The target here is a DUF2533 family protein from Bacillaceae, and the binder is an 80-residue minibinder that lays two helices against it. The site is chemically mixed. Greasy leucine, isoleucine, methionine and tyrosine side chains sit among many charged ones, with acids and bases often close together, and a loop adds a phenylalanine, a proline and more positive charge. A binder must therefore bury hydrophobic surface while placing each charge beside an opposite one. Structures and outcomes alike are computed: models generated the interfaces, and scoring them gave the predicted binding effects, with nothing measured.

Target sequence: MSVHQAISGQIEKRLLKEKEFLALDLRREEAIEETLTQAKKDPGEISVQRINQITKEMNQIAAQYRFPQRKNVTKEMIQSYINRKS
Starting binder: SDEDIEFFYKLYQITLNIMEYVRKIISNLNDDELEADDDDDRDRRRMLRKIYTDIYYEILKHLKKIFLLAEEFLKEKKKQ

In silico complex, binder last:
């Protein structure tokens, strides 16, 4: 296997993982939107579990491919955002 | 040649650095979303993230094209 063939294989694998990472990022945004909507309806019951499961998947890819780590979202962050509007 | 391979590797590294920068912008806009003042500010931040996400996809597409062309170039040199 030539050096060029090895580099090309690494690029292809990286491109597939970058596409996966970006798709997860879009799903994470959708989860944040849903969480904000539900928290506005019922402020006493906020769940960040779906957001943070996606965050965990993203960080597993990021560790392998030098992508930026993403922060977990806390209930406090959701509550603080909603409180700023009132 | 070794010089051709080194050029493509440097181009690949430069492109990865640009993509990393765009990914950091997208990540900061997502993380900053909950620090927004209100829903209008959050919507503005989401619109900016969408723009940078579109840029990210265009860069990714061009990176694929660059290395597909590099493969064809090296195949042509072997035929000669």
């Amino acid at each position: 296997m030539s050096v060029h063939q090895a580099i090309s294989g690494q690029i292809e694998k990286r491109l597939l993982k970058e596409k996966e990472f970006l798709a997860l990022d879009l799903r994470r945004e959708e989860a944040i939107e849903e969480t904000l909507t539900q928290a506005k309806k019922d402020p006493g019951e906020i769940s960040v579990q779906r957001i943070n499961q996606i965050t965990k998947e993203m960080n597993q890819i990021a560790a392998q491919y030098r992508f930026p780590q993403r922060k977990n979202v806390t209930k406090e962050m959701i509550q603080s955002y909603i409180n700023r509007k009132s | 040649s070794d010089e051709d391979i080194e050029f493509f590797y440097k181009l690949y590294q430069i492109t990865l650095n640009i993509m990393e920068y765009v990914r950091k912008i997208i990540s900061n806009l997502n993380d900053d979303e909950l620090e927004a003042d209100d829903d209008d500010d959050r919507d503005r931040r989401r619109m900016l993230r969408k723009i940078y996400t579109d840029i990210y996809y265009e860069i990714l597409k061009h990176l694929k094209k660059i290395f597909l062309l590099a493969e064809e170039f090296l195949k042509e040199k072997k035929k000669q």

In the starting model, binder helix 1 runs past the target's Ile11, Arg14 and Glu18 to the loop at Phe67, Pro68 and Arg70. Its Leu34 fills a pocket formed by target Leu36, Val73, Met77, Ile78 and Tyr81. Binder helix 2 sets arginines against target Glu29 and Glu33, then Tyr56, Tyr57 and Leu60 near Glu18, Leu22 and Leu15. This design is the first current lead.

The first step combines S27N on helix 1 with L74I near the end of helix 2. The pair is predicted to be neutral, and the lead stays as it is. Ser27 only grazes target Pro68 and Arg70, while Asn27 settles against Pro68. Residue 74 touches target His4 either way. Such small changes at the rim plausibly alter little.

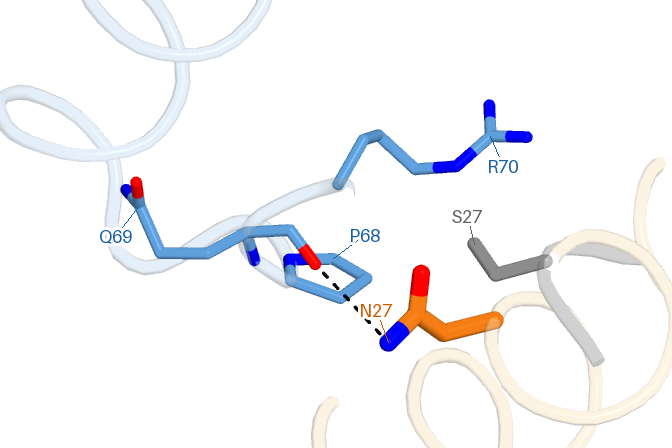
Binder mutation S27N, old side chain gray and new one orange, beside target Pro68, Gln69 and Arg70 in blue. Here and below, any dashes link polar atoms that lie close in one sampled model; some don't hold up in repeat predictions, and the text doesn't count them.

The next step joins N30S on helix 1 to Y56F on helix 2. The double mutant is a better predicted binder and becomes the current lead. Asn30 hydrogen-bonds target Asp25 and packs against Arg70; Ser30 hydrogen-bonds Asp25, Arg28 and Arg70. Tyr56 hydrogen-bonds target Glu18, whereas Phe56 gives that up and rests on Glu18 and Leu22. A more hydrophobic ring may suit Leu22, but the two mutations cannot be credited separately.

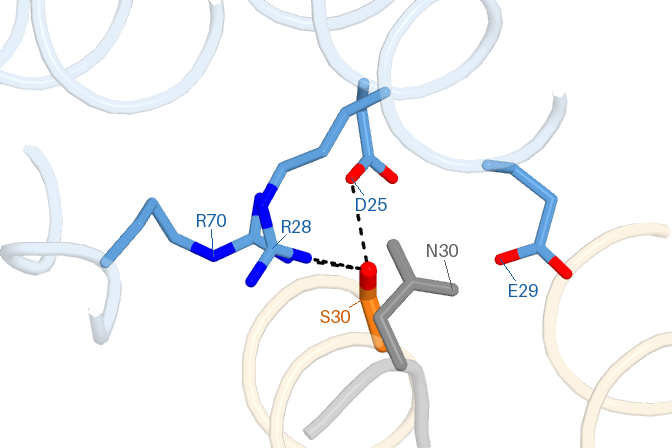
Binder mutation N30S near target Asp25, Arg28, Glu29 and Arg70.

Now D38A, alone, in the loop between the helices. It is disfavored by the calculation, so Asp38 stays. The backbone of Asp38 hydrogen-bonds target Tyr81, and Ala38 has no steady contact. Since alanine also has a backbone, the loss hints that the loop shifts. Elsewhere, binder Glu20 loses its salt bridge with target Arg14.

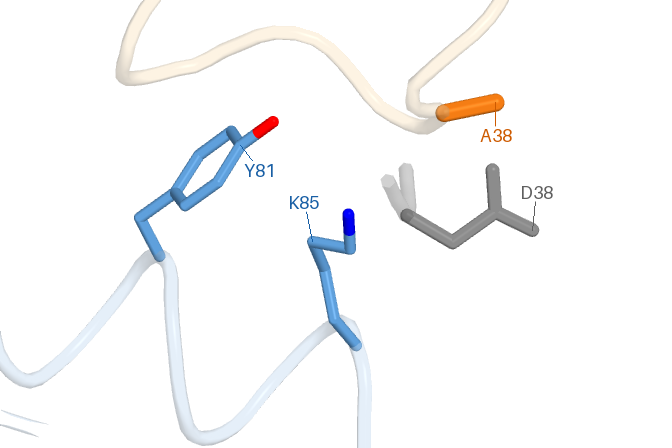
Binder mutation D38A near target Tyr81 and Lys85.

A triple change follows: S27H, R42V and T53I. Together they are expected to make a weaker binder, and none is kept. His27 gains contacts with target Pro68, Gln69 and Arg70, and Ile53 packs more firmly on Leu22. Val42, however, loses the salt bridge that Arg42 makes with target Glu33 and its packing on Leu36 and Tyr81. Losing a positive charge beside an acid is a likely cost, though the trio is not separated.

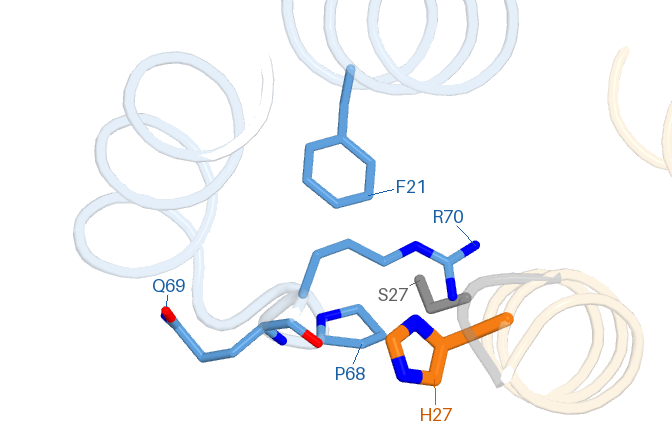
Binder mutation S27H near target Phe21, Pro68, Gln69 and Arg70.

D37Y in the loop is next, together with F67H on helix 2. The pair is a poorer predicted binder, and the lead is unchanged. Residue 37 only brushes target Arg84 and Lys85 before and after. Phe67 packs on target His4, Ile7 and Ile11; His67 keeps Ile11 and adds a hydrogen bond to Ser8. Swapping a greasy ring for a more polar one beside isoleucines may hurt, but D37Y could share the blame.

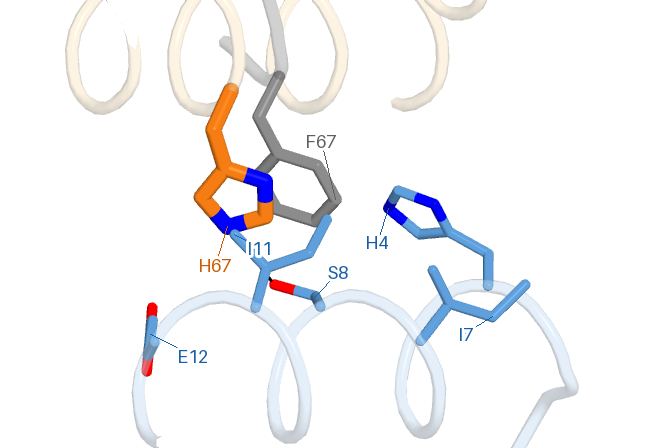
Binder mutation F67H near target His4, Ile7, Ser8, Ile11 and Glu12.

Another step brings together E33D, D39N and A70G. The calculation disfavors the set, and all three are dropped. Asp39 has salt bridges with target Lys40 and Lys85 and hydrogen bonds to Tyr81; Asn39 merely packs on Tyr81 and Lys85. The missing negative charge is a reasonable suspect. Asp33 still sits near target Glu29, as Glu33 did, and Gly70 loses a faint touch on His4.

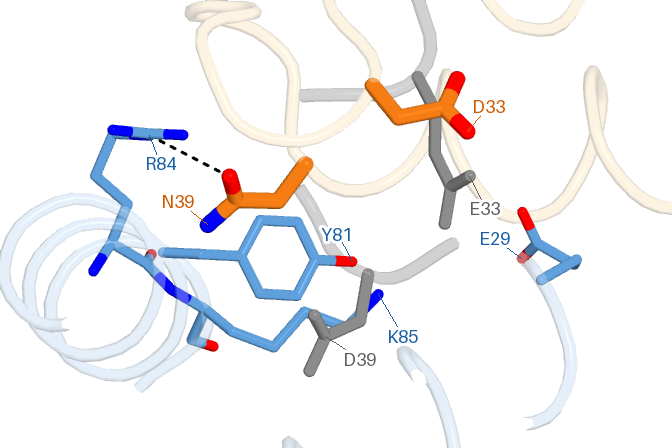
Binder mutations D39N and E33D near target Glu29, Tyr81, Arg84 and Lys85, with the old binder laid onto the new pose.

Y12F, on helix 1, is tested by itself. It is predicted to be beneficial and joins the current lead. Both rings pack on target Ile11, so the listed contact is the same. The likely reason is that phenylalanine has no hydroxyl to keep hydrated beside a greasy isoleucine.

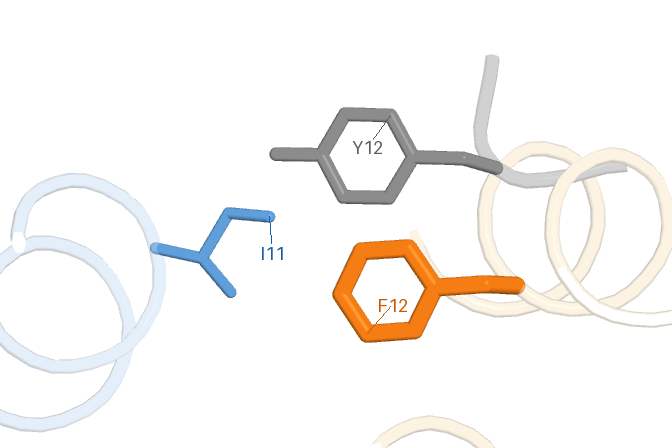
Binder mutation Y12F against target Ile11.

F56I is also tested alone, at a position already changed from tyrosine. This is expected to be a weaker binder, so Phe56 remains. Isoleucine still reaches target Leu22 but loses the packing on Glu18, and binder Met19 lets go of target Leu15. The smaller, non-aromatic side chain probably covers less of the surface.

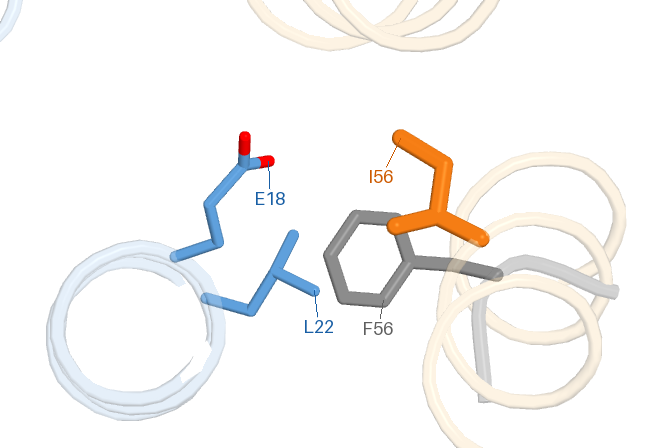
Binder mutation F56I near target Glu18 and Leu22.

Three helix 1 mutations come together next: F12Y, E33A and E35D. The combination is strongly disfavored by the calculation, and the lead is kept. F12Y reverses a change that was favored by itself, which fits the direction of the result. Yet Tyr12 still packs on target Ile11, and Ala33 removes a negative charge from near target Glu29 and Glu33, which might have been expected to help. Residue 35 hardly meets the target. The contacts do not explain so large a drop.

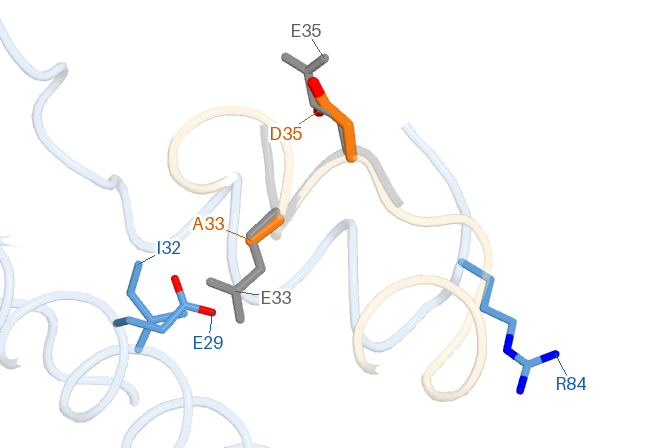
Binder mutations E33A and E35D near target Glu29, Ile32 and Arg84.

R46K and R49K, both on helix 2, form the following step. The pair is a better predicted binder and is carried forward. Lys46 keeps the salt bridges to target Glu29 and Glu33. In the lead, Arg49 only packs on Glu29, while Lys49 forms salt bridges with Asp25 and Glu29. Positive charge is thus kept at one position and better matched at the other, a plausible source of the gain, though the two are not separated.

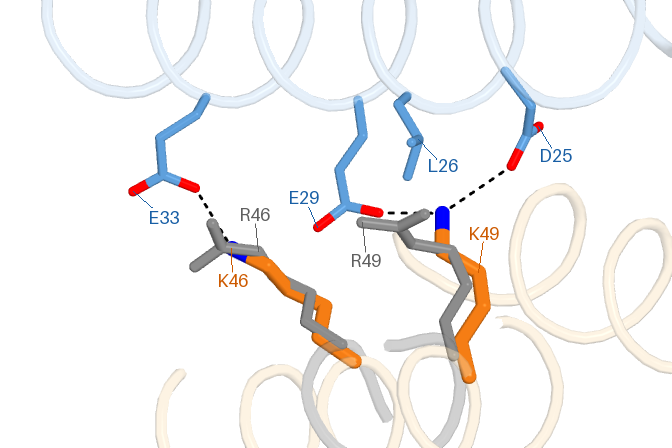
Binder mutations R46K and R49K near target Asp25, Leu26, Glu29 and Glu33.

Next, S30H is paired with K46Y. The calculation strongly disfavors this double mutant, and neither change is kept. His30 retains the hydrogen bond to target Asp25 and adds packing on Asp25 and Arg70. Tyr46 still packs on Glu29 but has no charge to pair with Glu29 and Glu33. Those lost salt bridges are the clearer liability, without proving His30 harmless.

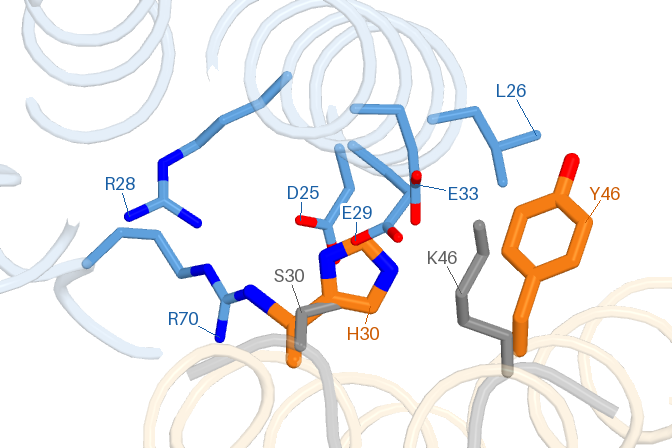
Binder mutations S30H and K46Y near target Asp25, Leu26, Arg28, Glu29, Glu33 and Arg70.

A further step gathers E33S, E35D and Y57R. It is a poorer predicted binder, and the current lead stands. Tyr57 packs on target Lys19 and Leu22, whereas Arg57 has only light contact with Leu22 and Leu26. Arginine brings positive charge toward Lys19 and gives up an aromatic ring, a likely drawback. Ser33 trades a like-charge approach for a hydrogen bond to Glu29, without rescuing the set.

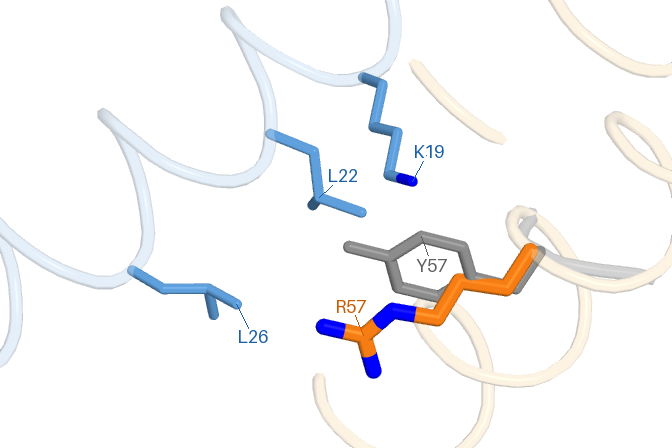
Binder mutation Y57R near target Lys19, Leu22 and Leu26.

Y9T stands alone, near the start of helix 1. It is predicted to be neutral, and Tyr9 is retained. Neither side chain has a steady contact with the target in these models, which fits the lack of effect.

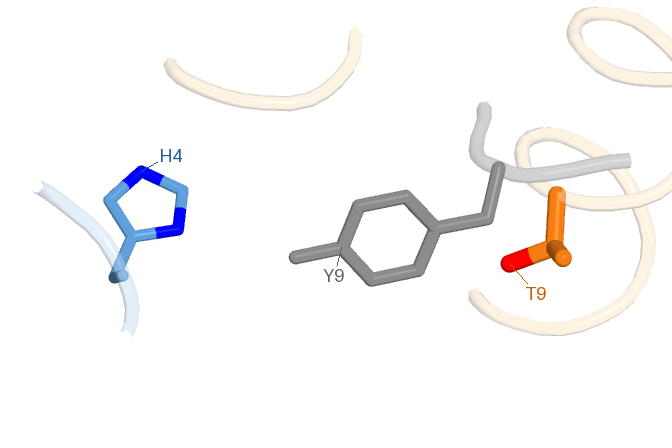
Binder mutation Y9T near target His4.

L34M is then combined with F56I. Together they are expected to bind more weakly, and the lead does not change. Met34 keeps target Leu36, Met77 and Tyr81 but loses Val73 and Ile78. F56I was already disfavored by itself, so it may account for the result; the effect of Met34 remains open.

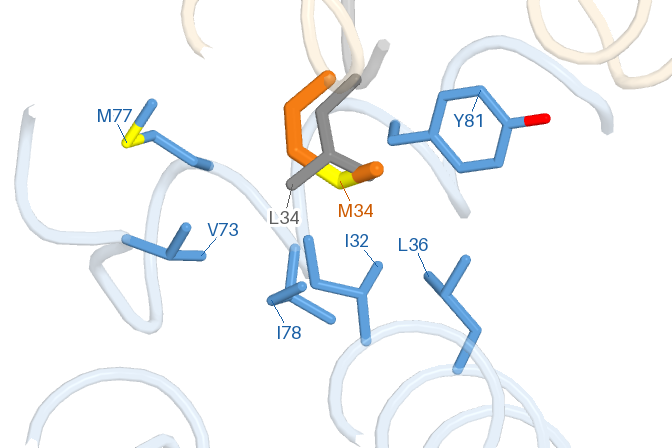
Binder mutation L34M near target Ile32, Leu36, Val73, Met77, Ile78 and Tyr81.

E20R, K24V and L34I make up another helix 1 set. It is a far poorer predicted binder, and all three are discarded. Arg20 faces target Arg14, putting like charges together where Glu20 was an acid beside a base. Ile34 loses only Val73 from its pocket, and residue 24 just grazes Pro68. Charge repulsion is a sensible suspect, but the set is not separated.

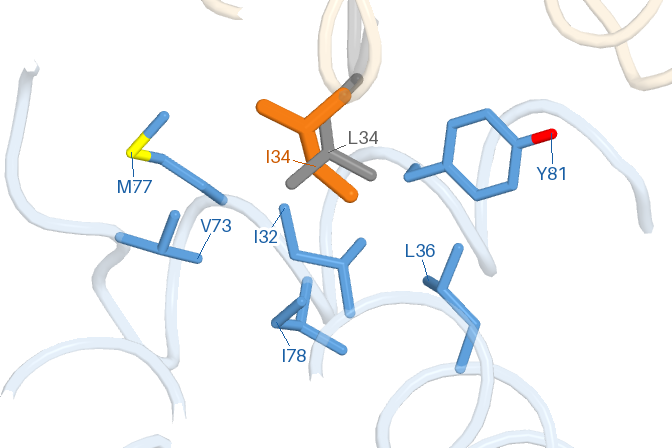
Binder mutation L34I near target Ile32, Leu36, Val73, Met77, Ile78 and Tyr81.

The next combination is K24N, S27N and F67K. The trio is favored by the calculation and becomes the current lead. Asn27 adds a hydrogen bond to target Arg70, which Ser27 only packs against. In the lead, Phe67 touches just Ser8, while Lys67 forms a salt bridge with Glu12. That opposite-charge pairing may help, but credit belongs to the group; residue 24 still barely meets Pro68.

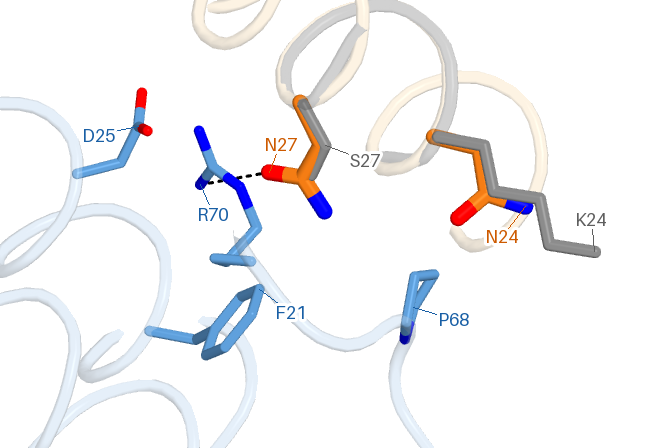
Binder mutations S27N and K24N near target Phe21, Asp25, Pro68 and Arg70.

Y9F is then joined with D39E. The pair is predicted to be neutral, and the lead is kept. Residue 9 again has no steady contact. Glu39 keeps a hydrogen bond to target Tyr81 and packing on Lys85, but loses the salt bridge with Lys40. Keeping the negative charge may be why little changes.

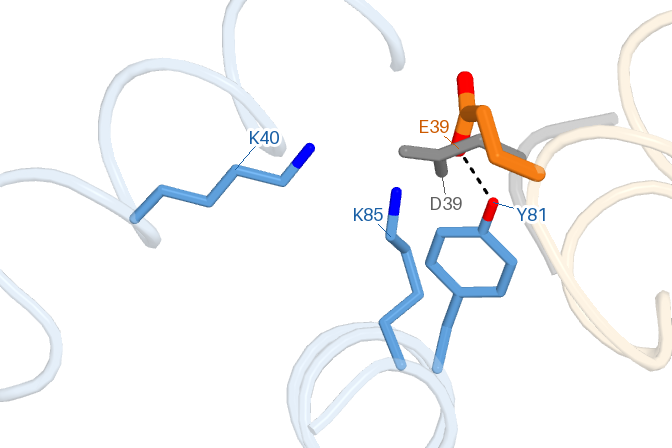
Binder mutation D39E near target Lys40, Tyr81 and Lys85.

The overall best is therefore the lead carrying Y12F, K24N, S27N, N30S, R46K, R49K, Y56F and F67K. It is predicted to be a far stronger binder than the starting design.

Final binder: SDEDIEFFYKLFQITLNIMEYVRNIINNLSDDELEADDDDDRDRRKMLKKIYTDIFYEILKHLKKIKLLAEEFLKEKKKQ

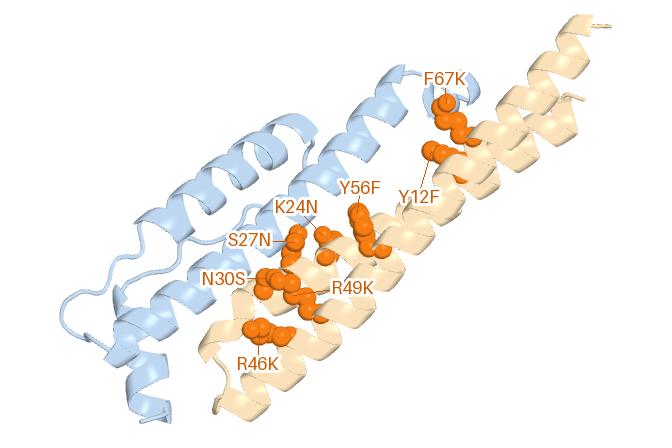
The whole final complex, target pale blue and binder pale orange, with side chains changed from the start shown as orange spheres.

What does this target want from a binder? The predictions favor aromatic, hydrophobic contact along the target's first helix. Phe12 on Ile11 has the cleanest support, and Phe56 beside Glu18 and Leu22 is favored over isoleucine. Tyr57 and Leu34 also look worth keeping, although their replacements were tried only in company.

Charge should answer charge. Lysines at 46 and 49 suit the acidic patch of Asp25, Glu29 and Glu33, and the computed losses that include K46Y or R42V warn against neutral side chains there. An acid at 39 suits Lys40, Lys85 and Tyr81, and one at 20 suits Arg14. Lys67 can pair with Glu12, though its benefit was seen only within a group.

Near Arg70 and Asp25, small polar residues, Asn27 and Ser30, belong to the favored combinations, while histidine at either place appears only in disfavored ones. The loop's Asp38 is best left alone, and position 9 seems tolerant. Glu33 remains a puzzle: it lies near like charge, yet every set replacing it is disfavored, so the predictions favor leaving it until it is tested alone.